The target is the bacterial transcription elongation factor GreA.

Target sequence: MFDFEPDRIYLTESGYRQLEAELKRLQTVERARIAEEFRVYKEHGEFSSEDTELESLKSELAFVEARILELRNVLQNAIIVREADIPTDRVGIGSVVTIEEVDTGARKQFRIVGAMEADPEQQKLSYQAPVARALLGHREGEEVEVTLPKGTVHYRIVKIEK

Starting minibinder sequence: MTEETLEEILIVVRAYIEENGYSDDRLEEVAERVAAQFEAKGYDGSRGESPFLIIAPDEVERFIERALQ

Every structure and outcome here is a computer prediction, and none is a laboratory measurement.

Q: Round 1 makes two substitutions in the binder's loop, Leu53Glu and Ala56Pro. Leu53 rests against the target's Val146, Leu148 and Tyr155 and shares a backbone hydrogen bond with its Val131, while Ala56 touches its Gln128. How does the variant compare with the start?

A: It comes out ahead in the prediction and becomes the template, the design on which further substitutions are made. Glu53 keeps the backbone bond, forms a salt bridge with target Lys108 and hydrogen bonds to target Tyr155. Pro56 reaches target Ala129 as well as Gln128. Glutamate probably suits polar partners that leucine cannot use, and proline may stiffen the loop, but their contributions cannot be separated.

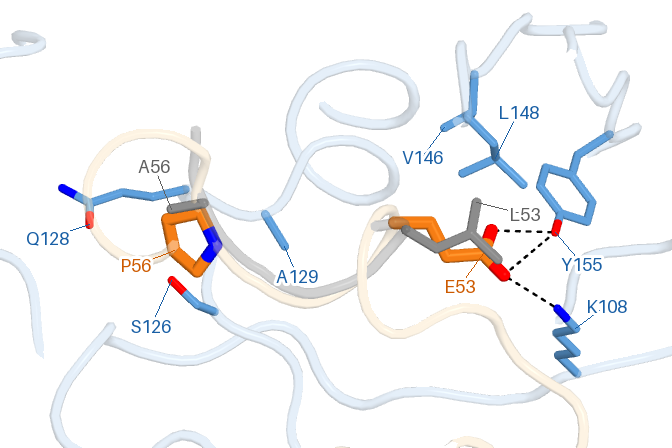
Leu53Glu and Ala56Pro, with old side chains gray, new ones orange and target residues, including Lys108, Gln128 and Tyr155, blue. These views use one predicted model apiece and draw its polar contacts as dashes; the description keeps to bonds found in a majority of the models.

Q: Binder Ser50, in the loop, lies against target Leu148, and Pro56 against target Gln128 and Ala129. What do Ser50Asn and Pro56Ala do in round 2?

A: The prediction puts this pair behind the template. Asn50 only grazes Leu148, and Ala56 gives up Ala129. A looser, more flexible loop may be the reason.

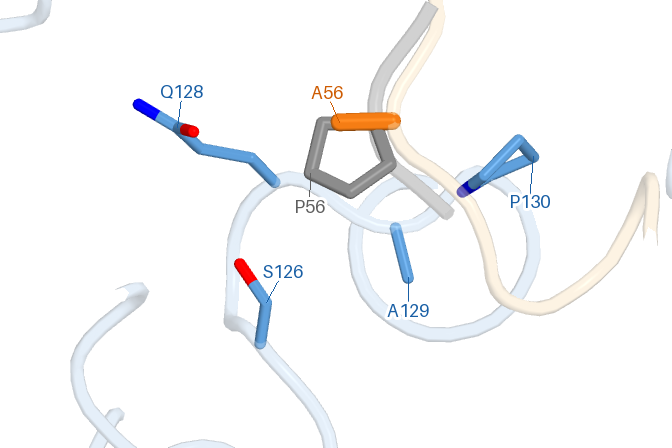
Pro56Ala beside target Ser126, Gln128, Ala129 and Pro130.

Q: Round 3 tries Glu53Asn and Ile54Met in the binder's loop. Glu53 pairs with target Lys108, and Ile54 sits on target Leu125. What follows?

A: The variant comes out behind. Asn53 still hydrogen bonds to target Val131 and Tyr155, and Met54 still meets Leu125, but the salt bridge is gone. The missing charge is a plausible cause, although the more flexible methionine may share the blame.

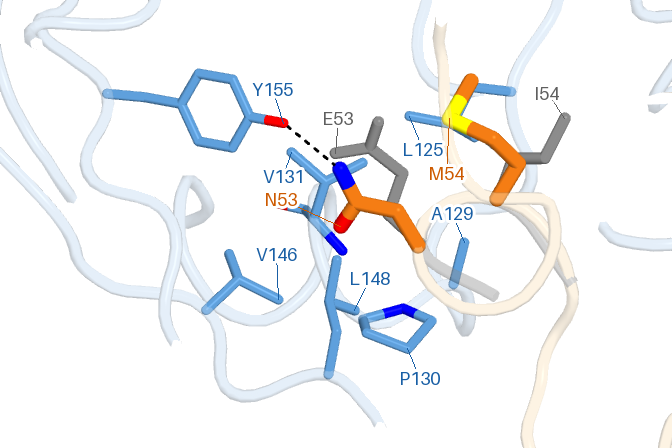
Glu53Asn and Ile54Met with target Leu125, Val131 and Tyr155.

Q: Binder Ile54 covers target Leu125, while Pro56 meets target Gln128 and Ala129. How do Ile54Ala and Pro56Ala fare in round 4?

A: They fall far behind in the prediction. Ala54 hardly reaches Leu125, and Ala56 keeps only Gln128. Round 2 also contains Pro56Ala and loses less, which suggests that hydrophobic bulk at position 54 matters.

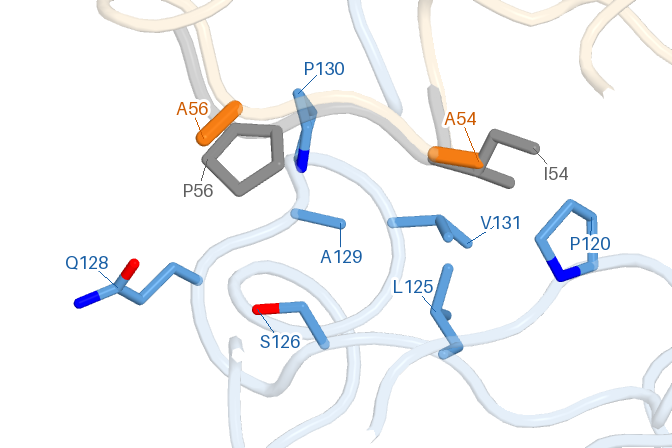
Ile54Ala and Pro56Ala near target Leu125, Gln128 and Ala129.

Q: Round 5 combines Ser50Phe and Glu53Val. Both original binder residues touch target Leu148, and Glu53 also bonds to target Lys108, Val131 and Tyr155. Where does the variant land?

A: Far behind the template, and with no reliable placement on the target from which to read contacts. Valine cannot make glutamate's polar side-chain bonds, and phenylalanine may crowd the loop.

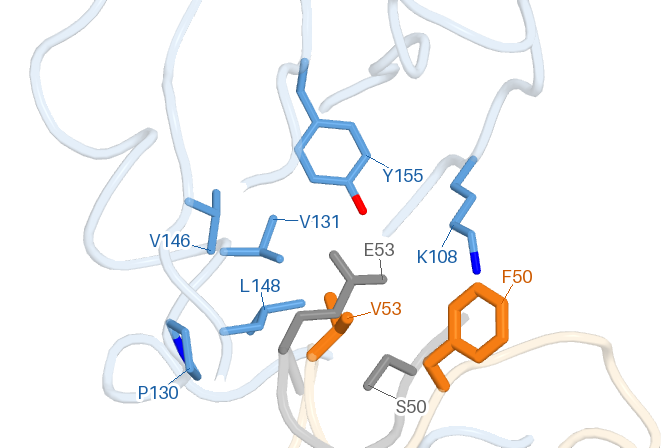
Glu53Val and Ser50Phe with target Lys108, Leu148 and Tyr155.

Q: Glu8, in the binder's first helix, leans on target Pro149 and Lys150, and Ile54 on target Leu125. What comes of Glu8Arg and Ile54Leu in round 6?

A: This design comes out far behind, and its position on the target is uncertain. Arginine brings positive charge near Lys150 and may be repelled, while leucine changes the branching at position 54. This round alone cannot tell which matters.

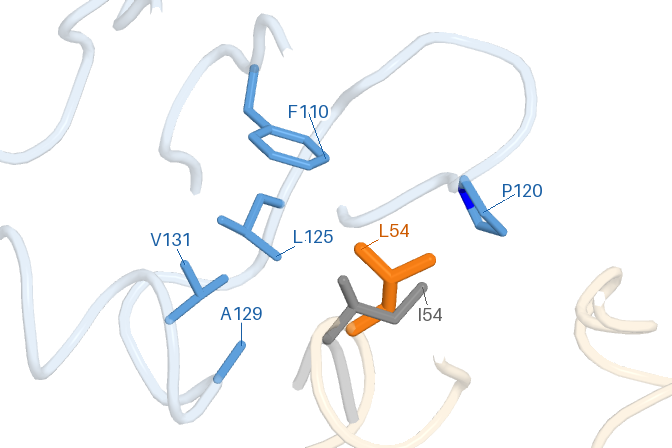
Ile54Leu, overlaid on the template's pose, near target Phe110, Pro120 and Leu125.

Q: Round 7 removes one hydroxyl from the binder's loop and adds another, through Tyr43Phe and Phe52Tyr. Tyr43 rests on target Pro120 and Phe52 on target Pro149. What is the result?

A: The prediction leaves the variant far behind and settles on no dependable pose. A hydroxyl may be unwelcome against the nonpolar Pro149, but there are no contacts to explain so large a loss.

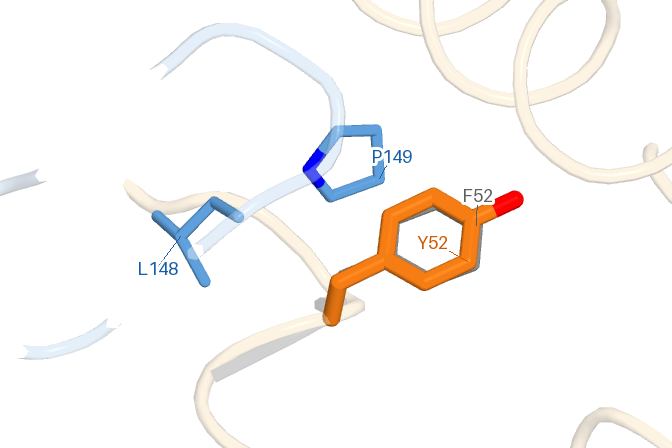
Phe52Tyr beside target Leu148 and Pro149.

Q: In the binder's loop, Arg47 touches target Glu121, and Pro56 touches target Gln128 and Ala129. How do Arg47Lys and Pro56Ser compare in round 8?

A: They come out behind. Lys47 keeps the charge but scarcely meets Glu121, and Ser56 only brushes target Gln128 and Pro130. Arginine's reach, proline's rigidity or both may be missed.

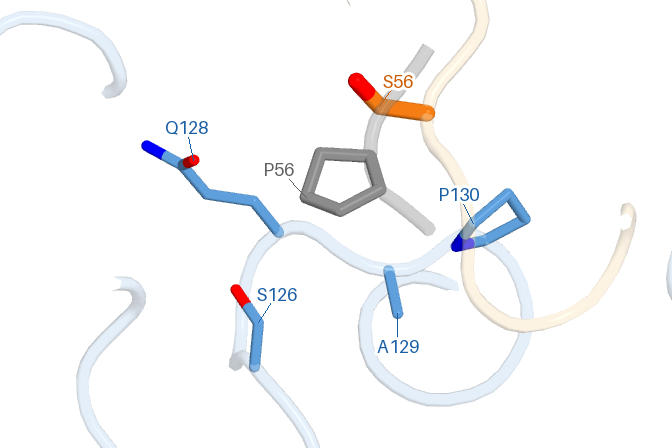
Pro56Ser with target Ser126, Gln128, Ala129 and Pro130.

Q: Round 9 introduces Ile54Phe and Pro57Phe. Binder Ile54 contacts target Leu125, and Pro57, at the start of the third helix, contacts target Pro130. What happens?

A: The pair ends up far behind in the prediction. Phe54 touches target Val131 as well as Leu125, but Phe57 finds no lasting partner, and binder Ile11 and Ser50 lose their contacts. The large rings may disturb how the binder sits.

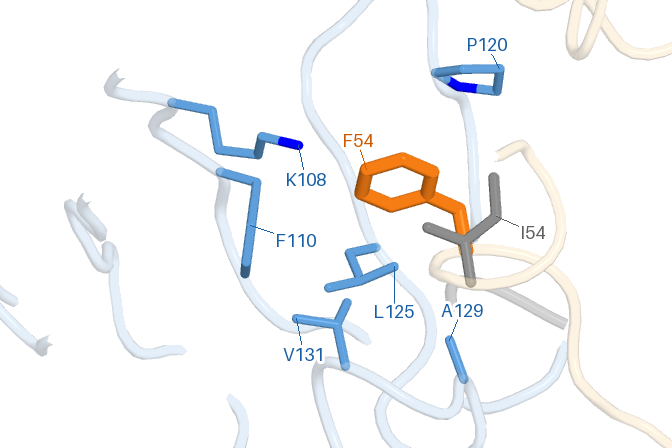
Ile54Phe among target Phe110, Pro120, Leu125 and Val131.

Q: Ile11, in the binder's first helix, touches target Pro149, and Ile54 touches target Leu125. What do Ile11Val and Ile54Leu bring in round 10?

A: The variant comes out about level, and the template stays. Val11 loses hold of Pro149, while Leu54 meets target Phe110 as well as Leu125. Unless the effects cancel, both substitutions are tolerated, which points to Glu8Arg as the likelier problem in round 6.

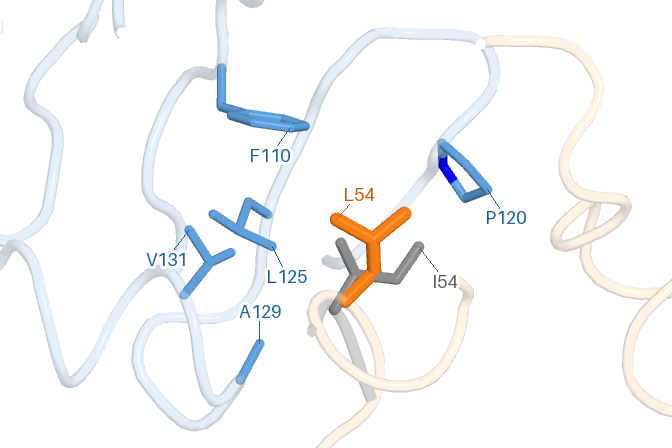
Ile54Leu beside target Phe110, Pro120 and Leu125.

Q: Round 11 places Ala40Glu and Lys41Tyr in the binder's second helix. Ala40 has no consistent contact with the target, and Lys41 just grazes target Pro120. How does this design do?

A: It comes out ahead in the prediction, and both substitutions enter the template. Tyr41 settles against Pro120, which binder Ile54 now also reaches, although binder Tyr43 leaves it and Ile11 leaves target Pro149. Aromatic rings often sit well on proline, so tyrosine is the likelier contributor. Glu40 stays clear of the target, but an indirect effect remains possible.

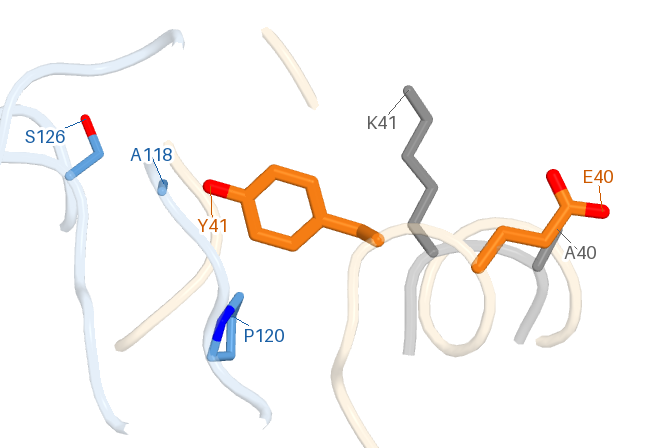
Lys41Tyr and Ala40Glu with target Ala118, Pro120 and Ser126.

Q: Binder Tyr41 now lies on target Pro120, and Pro56 on target Gln128. What is the effect of Tyr41Asp and Pro56Gln in round 12?

A: The variant drops far behind the new template. Gln56 gains a hydrogen bond to target Ser126, but Asp41 hardly contacts Pro120. The added bond apparently cannot make up for losing the aromatic ring, the proline's constraint or both.

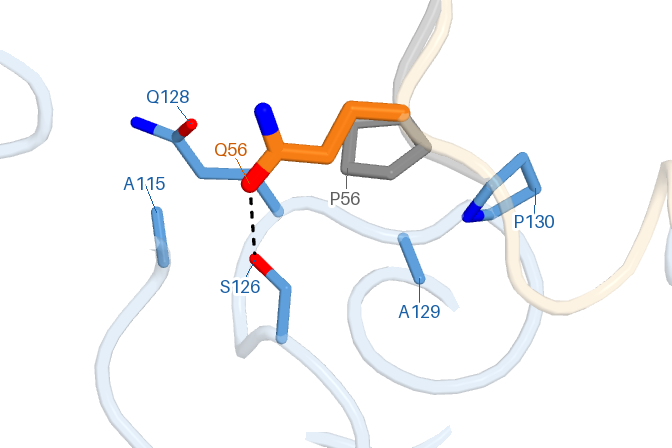
Pro56Gln near target Ser126, Gln128 and Ala129.

Q: Round 13 tests Ser50Arg and Glu53Met. Binder Ser50 adjoins target Leu148, while Glu53 bonds to target Lys108, Val131 and Tyr155. How does the pair fare?

A: It comes out far behind, without a trustworthy pose. Methionine has glutamate's length but lacks its charge, and arginine may be too large or be repelled by nearby target lysines. As in rounds 3 and 5, removing Glu53 accompanies a loss, though always alongside another substitution.

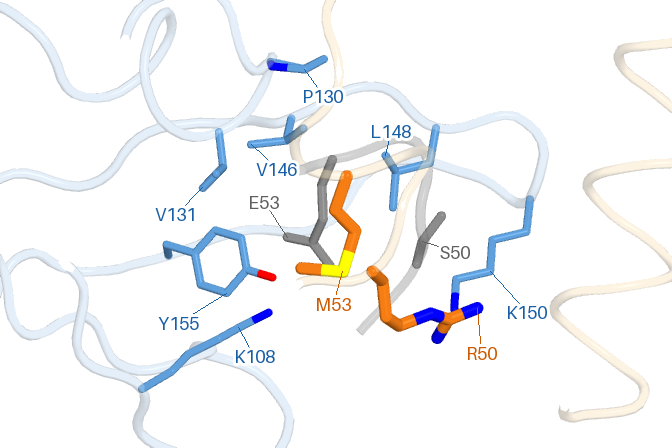
Glu53Met and Ser50Arg, overlaid on the template's pose, with target Lys108, Leu148 and Tyr155.

Q: Binder Glu8 meets target Pro149 and Lys150, and Pro56 meets target Gln128. Where do Glu8Gly and Pro56Ile leave the design in round 14?

A: Far behind in the prediction. Ile56 touches target Ser126 and Gln128, but Gly8 keeps little contact, and binder Tyr41 and Ser50 slip from their partners. Glycine may weaken the first helix, and isoleucine may reshape the loop.

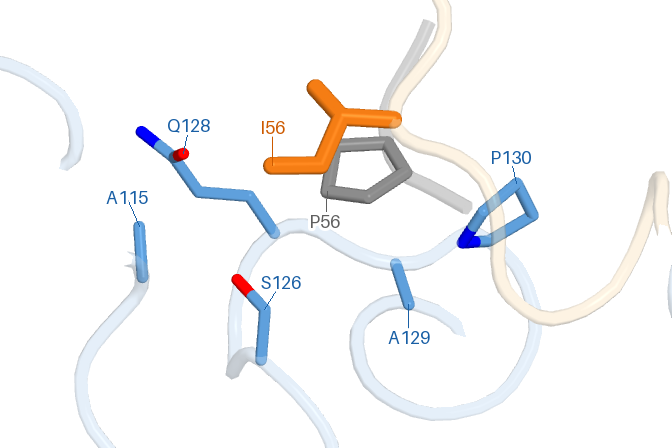
Pro56Ile beside target Ser126, Gln128 and Pro130.

Q: Round 15 applies Tyr41Ala and Ile54Arg. Both original binder residues contact target Pro120, and Ile54 also covers target Leu125. What does the prediction say?

A: The variant falls far behind and cannot be placed with confidence. Removing a ring while pushing a charge into the same nonpolar patch probably undoes the packing there.

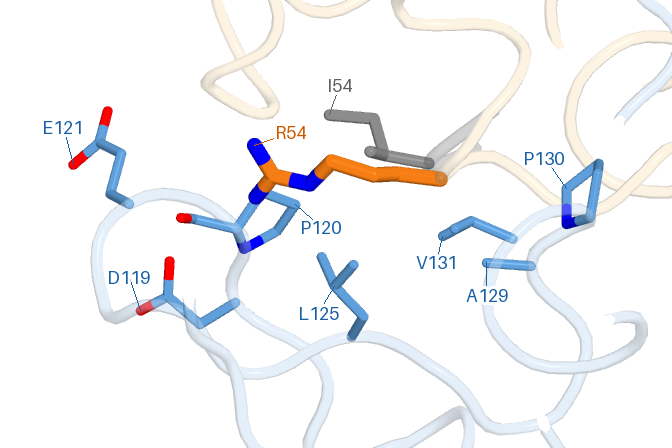
Ile54Arg, overlaid on the template's pose, near target Pro120, Leu125 and Val131.

Q: Binder Glu8 lies against target Pro149 and Lys150, and Tyr41 against target Pro120. What follows from Glu8Ile and Tyr41Glu in round 16?

A: The design comes out far behind, and its new contacts are too uncertain to describe. Isoleucine removes a negative charge near Lys150, and glutamate is probably a poor replacement for a ring against Pro120.

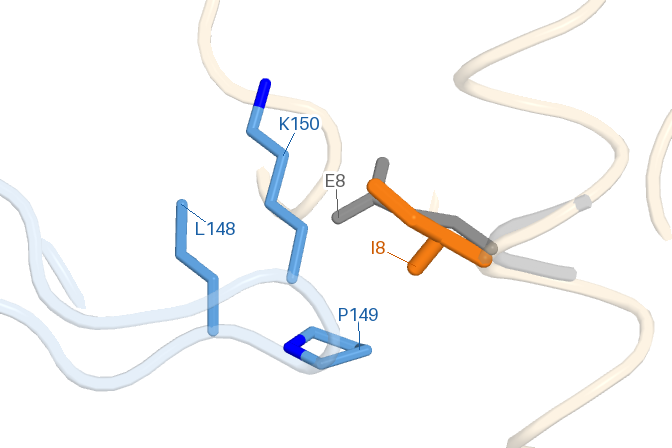
Glu8Ile, overlaid on the template's pose, with target Leu148, Pro149 and Lys150.

The best design is the template from round 11, which carries Ala40Glu, Lys41Tyr, Leu53Glu and Ala56Pro. It comes out far ahead of the start, with a confidently predicted interface.

Final sequence: MTEETLEEILIVVRAYIEENGYSDDRLEEVAERVAAQFEEYGYDGSRGESPFEIIPPDEVERFIERALQ

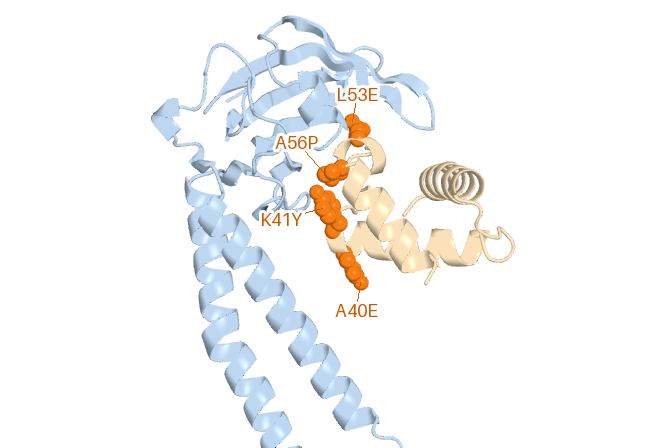
The whole final complex, with the target pale blue, the binder pale orange and side chains that differ from the start as orange spheres.

Against GreA, the predictions favor a binder whose loop carries most of the interface. That loop offers glutamate at 53 for target Lys108 and Tyr155, with its backbone bonded to target Val131. It has a medium-sized hydrophobic residue at 54, isoleucine or perhaps leucine, for target Leu125, followed by prolines at 56 and 57 for target Gln128 and Pro130. The best design also keeps a small serine at 50 beside target Leu148, phenylalanine at 52 on target Pro149, and arginine at 47, which hydrogen bonds to the target's Gln123 and Pro120 backbone. From the flanking helices, the predictions favor tyrosine at 41 on target Pro120 and glutamate at 8 beside target Pro149 and Lys150.

They disfavor uncharged replacements at binder position 53, tiny or charged side chains at 54, bulky ones at 50, small or acidic ones at 41, and the loss of Glu8 or either proline. Because the substitutions come in pairs, each preference for a single position remains an inference.